Biochemist: The target is a DUF192 domain-containing protein from Candidatus Nanopusillus sp.

Target sequence: MKKIVYWKGLNAIFGLMFKIPKENTLYVLDIGKRKKANIHTFFCLKNLDIFLLDEKLNIVEFYKNVKPFRIIFPKKEFRYIVEGVSVSFEDIEYIRNNFKI

Starting binder: MEEAVDDALDEMFKQLLERPSGPYLFYGVEGDQLVGRLGSRKPSIEEIEEVVERLVELRARHASDEEAARRFAERARRYLRELKRLQ

Here is the predicted structure of the unmutated complex.
């Protein structure tokens, strides 16, 4: 099973900037409340799969294989960002089943 | 990219063939990027055909093996035939 790392506050703001994401790790970034926000991959070191989830951990939007130095302009509001080098729909279901909100 | 597009085709049709009602993730291609967004309605056959065409184009654009891209297109056509048969 993949490892889940949960970040909020400043750690969620910095995300994976200047970090080498581990292949077997799901990074859950909590932005504090449901809102629309832009997502960047500046100074990220690998392509990332990015899933945007609501407060109930349901998928509202996703972007696969996002290259470094890109900006994403989501169309939907979200509370959580799940990032990783490889994030599947099964991984999101695993998060939903193992994290209570 | 190639693996992500392959997975997207399979996941899209799994949701369409196995679920009688939504919500549905609407798959798409924006530039050179595979994306999806949650929708409340079932996509029409025409919308699904358009997405499949865009996925085939994206798969071919990033193909290192033309045979693999052709097999992807054939698999996509088989999925469409099955979906149309059930409609």
């Amino acid at each position: 099973m993949k490892k889940i790392v949960y970040w909020k506050g400043l750690n969620a703001i910095f995300g994976l900037m200047f970090k080498i994401p581990k292949e077997n790790t799901l990074y859950v970034l909590d932005i504090g409340k449901r809102k629309k926000a832009n997502i960047h991959t500046f100074f990220c070191l690998k392509n990332l799969d990015i899933f945007l989830l609501d407060e109930k951990l349901n998928i509202v939007e996703f972007y696969k294989n996002v290259k470094p130095f890109r900006i994403i302009f989501p169309k939907k509001e979200f509370r959580y960002i799940v990032e990783g080098v490889s994030v599947s729909f099964e991984d999101i279901e695993y998060i939903r089943n193992n994290f209570k909100i | 990219m190639e693996e992500a597009v392959d997975d997207a085709l399979d996941e899209m049709f799994k949701q369409l063939l196995e679920r009688p009602s939504g919500p549905y993730l609407f798959y798409g291609v924006e530039g050179d990027q595979l994306v999806g967004r949650l929708g409340s309605r079932k996509p029409s056959i025409e919308e699904i055909e358009e997405v499949v065409e865009r996925l085939v184009e994206l798969r071919a654009r990033h193909a290192s093996d033309e045979e693999a891209a052709r097999r992807f297109a054939e698999r996509a056509r088989r999925y469409l035939r099955e979906l149309k048969r059930l409609q």

Structural biologist: All structures and binding effects here are computational predictions, with no experimental measurements behind them.

Biochemist: What does Arg37Phe do in the binder's second strand?

Structural biologist: It is predicted to be very damaging. Arg37 forms a salt bridge with target Glu61, hydrogen-bonds to Tyr63 and lies against Lys75. Phenylalanine can supply neither polar interaction, which may be why this candidate cannot be placed reliably on the target. The starting design remains the reference, our best so far.

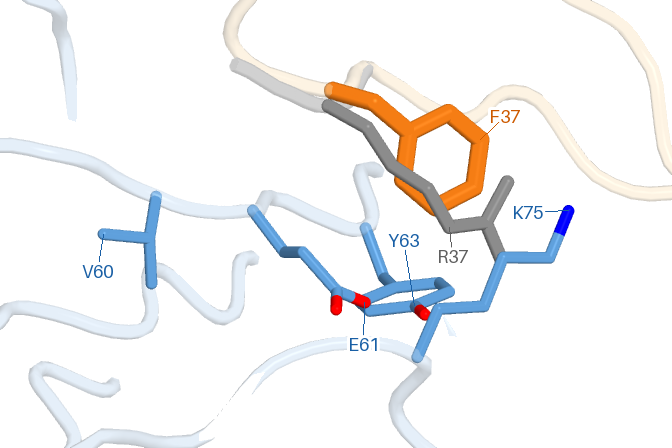
Arg37Phe near target Glu61, Tyr63 and Lys75, with the old side chain gray, the new one orange and target residues blue. The close-ups each come from a single predicted structure, whose polar contacts are dashed; the text counts only contacts that most of the models share.

Biochemist: And Leu34Tyr, on the same strand?

Structural biologist: It ranks lower. Leu34 pairs its backbone with target Lys64 and rests against that residue. With tyrosine the binding arrangement becomes uncertain, perhaps because a large ring fits poorly beside the paired strands.

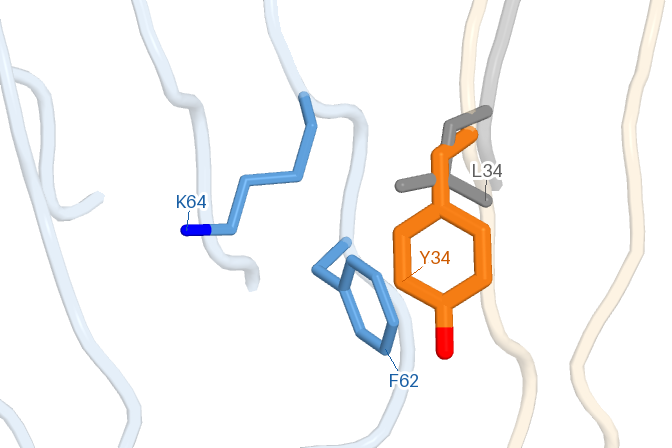
Leu34Tyr beside target Phe62 and Lys64.

Biochemist: How does Arg37Ser fare?

Structural biologist: It is a large predicted loss, with no dependable placement. Serine removes a positive charge from beside target Lys75, but it is uncharged and probably too short to replace arginine's bonds to Glu61 and Tyr63.

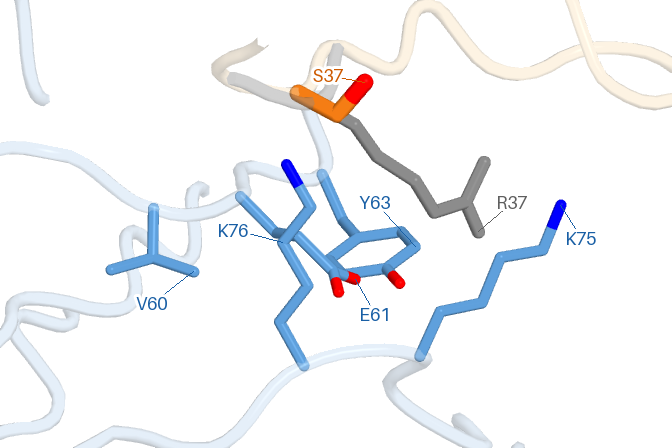
Arg37Ser with target Glu61, Tyr63, Lys75 and Lys76.

Biochemist: What about Leu34Asp?

Structural biologist: It is computed to be strongly unfavorable. One might expect attraction to target Lys64, yet no convincing complex emerges. Aspartate gives up leucine's nonpolar surface and is a poor strand former, either of which could undermine the backbone pairing.

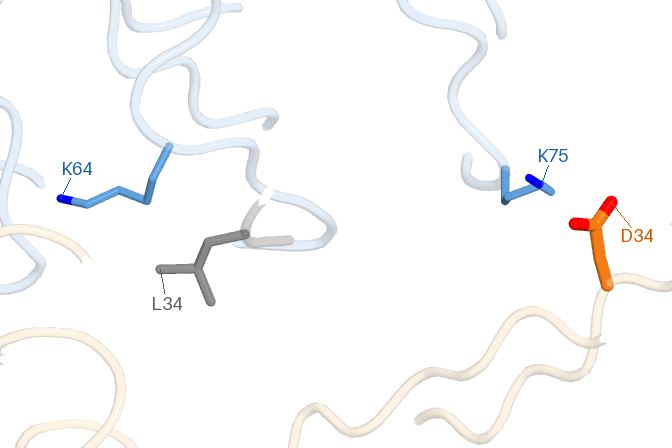
Leu34Asp overlaid on the reference's pose, with target Lys64 and Lys75.

Biochemist: What comes of Glu11Phe, in the binder's first helix?

Structural biologist: That candidate is predicted to bind much more tightly and becomes the reference. Glutamate already touches target Phe89; phenylalanine keeps that contact and reaches Glu93, while binder Arg37 picks up target Lys76. An aromatic ring is plausibly a better neighbor for Phe89 than a carboxylate, which is costly to shield from water.

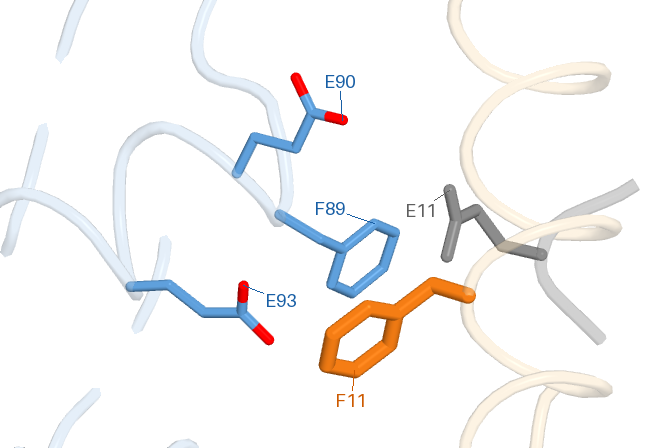
Glu11Phe with target Phe89, Glu90 and Glu93.

Biochemist: On that background, what does Arg37Lys do?

Structural biologist: It is predicted to bind more weakly. Lysine still lies along target Glu61 and Lys75, but loses the salt bridge, the Tyr63 hydrogen bond and the Lys76 contact. Together with phenylalanine and serine, this suggests that the site needs arginine's reach and branched hydrogen-bonding group as well as its charge.

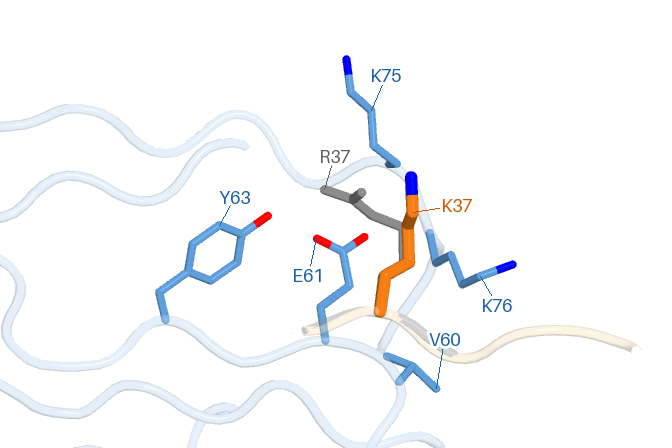
Arg37Lys among target Glu61, Tyr63, Lys75 and Lys76.

Biochemist: And Ala8Gln, in the first helix?

Structural biologist: It ranks about level and is not kept. Alanine only grazes target Phe89, whereas glutamine reaches Phe62. Binder Asp7 gains a salt bridge to target Lys64, and binder Asp32 a backbone hydrogen bond to target Asn65. However, binder Ala4 and Gln33 lose their contacts with Lys64, and binder Leu25 leaves Phe62, so the changes may cancel.

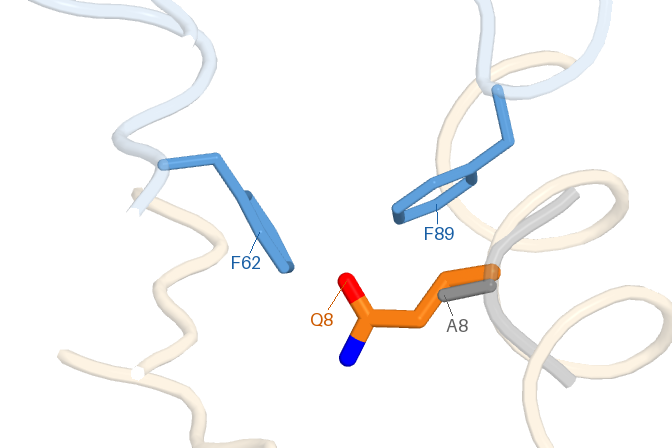
Ala8Gln beside target Phe62 and Phe89.

Biochemist: How does Gln33Thr compare, in the second strand?

Structural biologist: It is a predicted gain and is carried forward. Glutamine hydrogen-bonds to the backbone of target Lys64; threonine instead bonds to the backbone of Asn65 and sits against Tyr63. Binder Tyr27 loses touch with target Phe89. The Asp7 and Asp32 interactions seen with Ala8Gln appear again, but they brought no net benefit there. Threonine's branching near the backbone favors strands and may contribute.

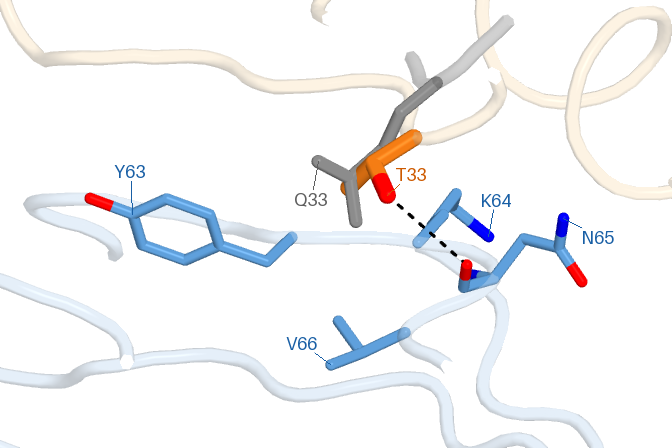
Gln33Thr with target Tyr63, Lys64, Asn65 and Val66.

Biochemist: What about Gly39Lys, in the loop after that strand?

Structural biologist: It is computed to be neutral, so glycine stays. Neither residue makes lasting contact with the target, leaving the new charge without an evident partner.

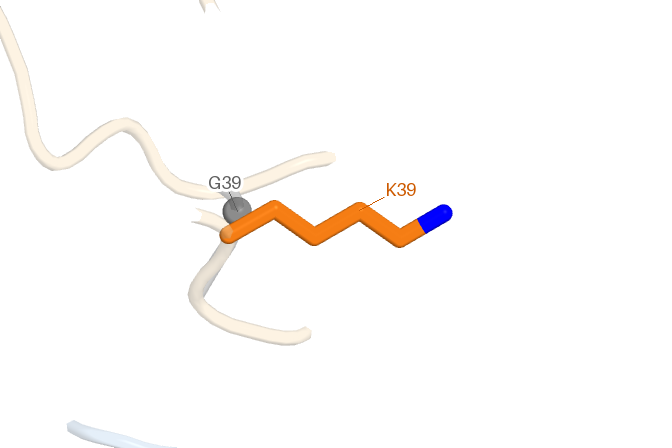
Gly39Lys, with no target residue close enough to be drawn.

Biochemist: And Ala4Ser, in the first helix?

Structural biologist: It is predicted to be tolerated, without improving on the reference. Both small side chains touch target Lys64, and the hydroxyl adds no new interaction.

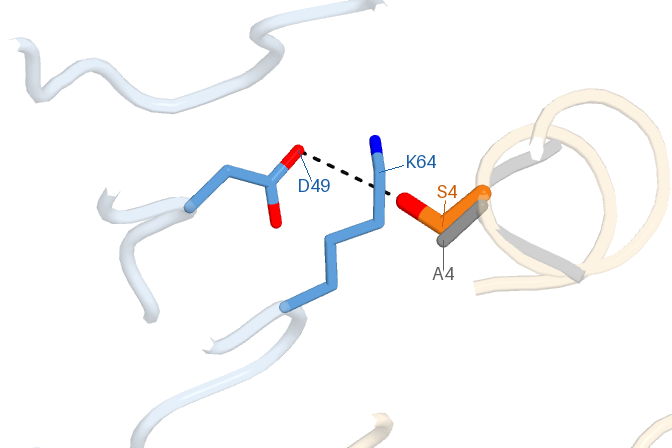
Ala4Ser near target Asp49 and Lys64.

Biochemist: What happens with Phe11Tyr?

Structural biologist: The ranking hardly moves, and phenylalanine is retained. Either ring lies against target Phe89, consistent with the aromatic surface doing the work at this position.

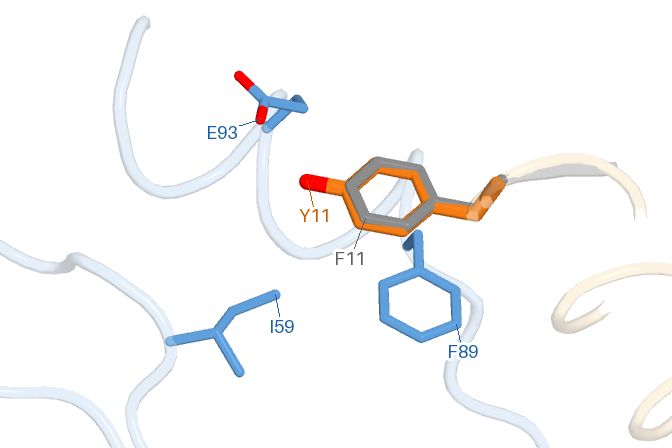
Phe11Tyr with target Ile59, Phe89 and Glu93.

Biochemist: How about Asp7His, on the same helix?

Structural biologist: It ranks far lower. Asp7 forms the salt bridge with target Lys64, touches Ser88 and Phe89, and hydrogen-bonds to the Phe89 backbone. Histidine keeps only the contact with Phe89. Binder Phe11 also parts from Phe89, and binder Leu25 from target Ile59. I infer that the small carboxylate anchors the helix and helps position nearby hydrophobic residues.

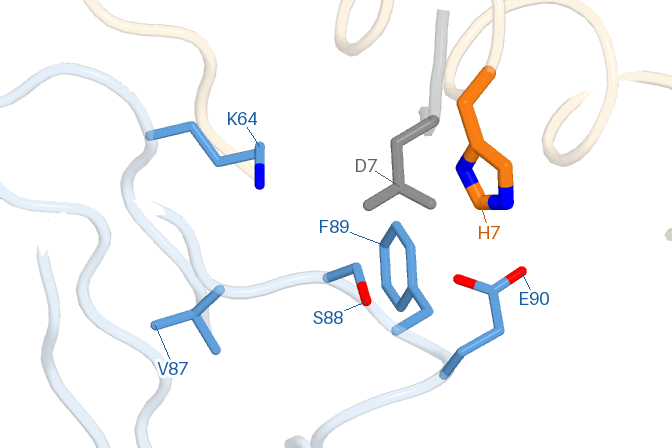
Asp7His with target Lys64, Ser88 and Phe89.

Biochemist: What does Leu38Tyr do in the second strand?

Structural biologist: It is predicted to be severely damaging. The backbone bonds to target Val60 and Lys76 survive, but the side chain moves from Val60 to Ile59. Binder Asp7 loses its salt bridge, its hydrogen bond and its Ser88 contact. Binder Arg37 comes close to the like-charged target Lys75, and a new salt bridge from binder Asp32 to target Lys67 does not compensate. The bulky ring may shift how the whole binder sits.

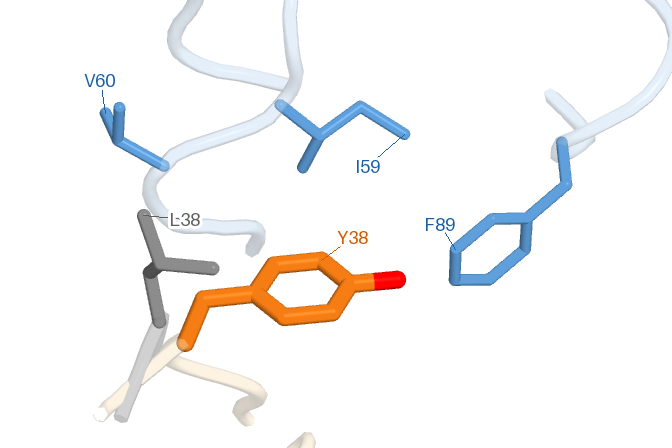
Leu38Tyr near target Ile59, Val60 and Phe89.

Biochemist: And Val35Ile?

Structural biologist: It leaves predicted binding about the same and is not adopted. Both branched side chains meet target Tyr63, though binder Thr33 now loses contact with that ring. The extra carbon seems to add little.

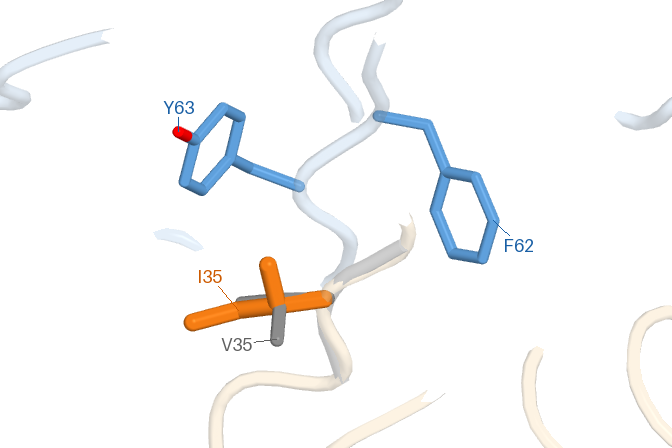
Val35Ile beside target Phe62 and Tyr63.

Biochemist: What is the result for Leu34Ile?

Structural biologist: It is computed to be favorable and becomes the reference. Leucine here touches target Phe62 and Lys64. Isoleucine keeps the Phe62 contact and the backbone pairing, but its side chain leaves Lys64. Binder Asp7 now lies against that lysine, and binder Tyr27 regains target Phe89. Considering tyrosine and aspartate too, the position appears to prefer a medium-sized aliphatic residue, with isoleucine's shape or strand preference giving it the edge.

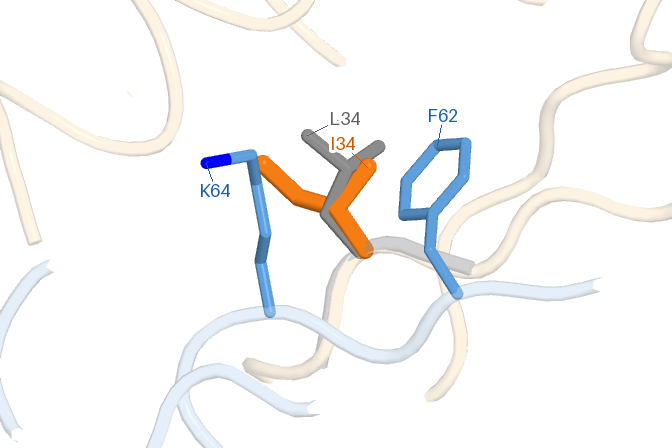
Leu34Ile beside target Phe62 and Lys64.

Biochemist: And Thr33Val?

Structural biologist: It ranks about the same, so threonine stays. Valine keeps the contact with target Tyr63 and adds Val66, but cannot hydrogen-bond to the Asn65 backbone. That bond therefore seems replaceable, and the shared branched shape may be the advantage over glutamine.

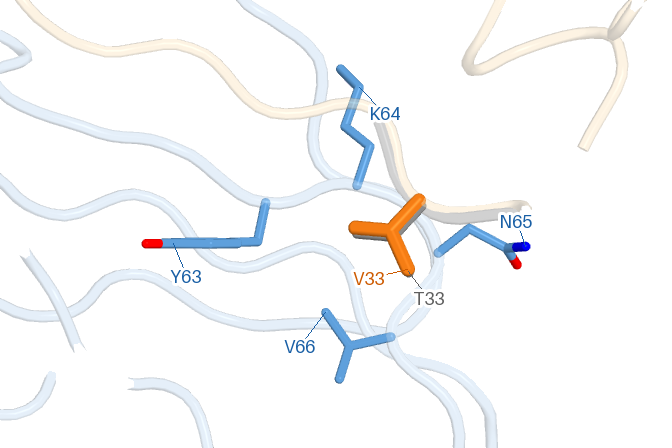
Thr33Val with target Tyr63, Asn65 and Val66.

Biochemist: Which design is best overall?

Structural biologist: The one carrying Glu11Phe, Gln33Thr and Leu34Ile. It ranks far above the start, and its interface is predicted with confidence.

Final binder: MEEAVDDALDFMFKQLLERPSGPYLFYGVEGDTIVGRLGSRKPSIEEIEEVVERLVELRARHASDEEAARRFAERARRYLRELKRLQ

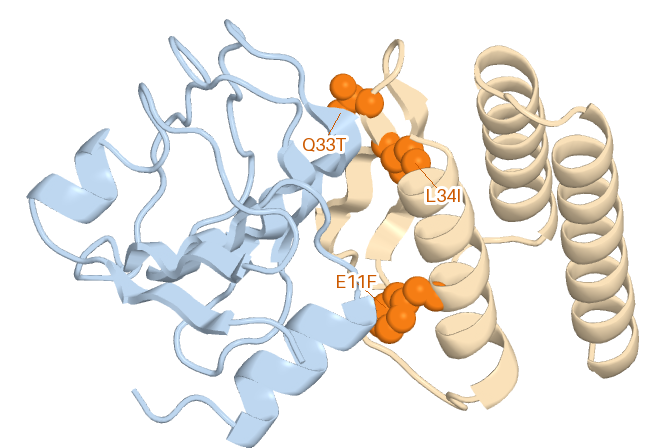
The final complex, with the target pale blue, the binder pale orange and side chains that differ from the start as orange spheres.

Biochemist: So what does this target want from a binder?

Structural biologist: The predictions favor a strand whose backbone at binder positions 34, 36 and 38 pairs with target Lys64, Phe62 and Val60. Along it they favor threonine or valine at 33 and valine or isoleucine at 35, both against target Tyr63. Isoleucine suits 34 beside Phe62, arginine suits 37 for Glu61 and Tyr63, and leucine suits 38 against Val60.

On the binder's helix, they favor aspartate at 7, linking target Lys64 and the Phe89 backbone, and phenylalanine or tyrosine at 11 against Phe89. Binder Leu25 and Tyr27 add hydrophobic contact with target Ile59, Phe62 and Phe89, though neither is varied here. Positions 4, 8 and 39 accept the edits tried. The predictions argue against tyrosine at 34 or 38, aspartate at 34, glutamate at 11, histidine at 7, and replacing Arg37, even with lysine.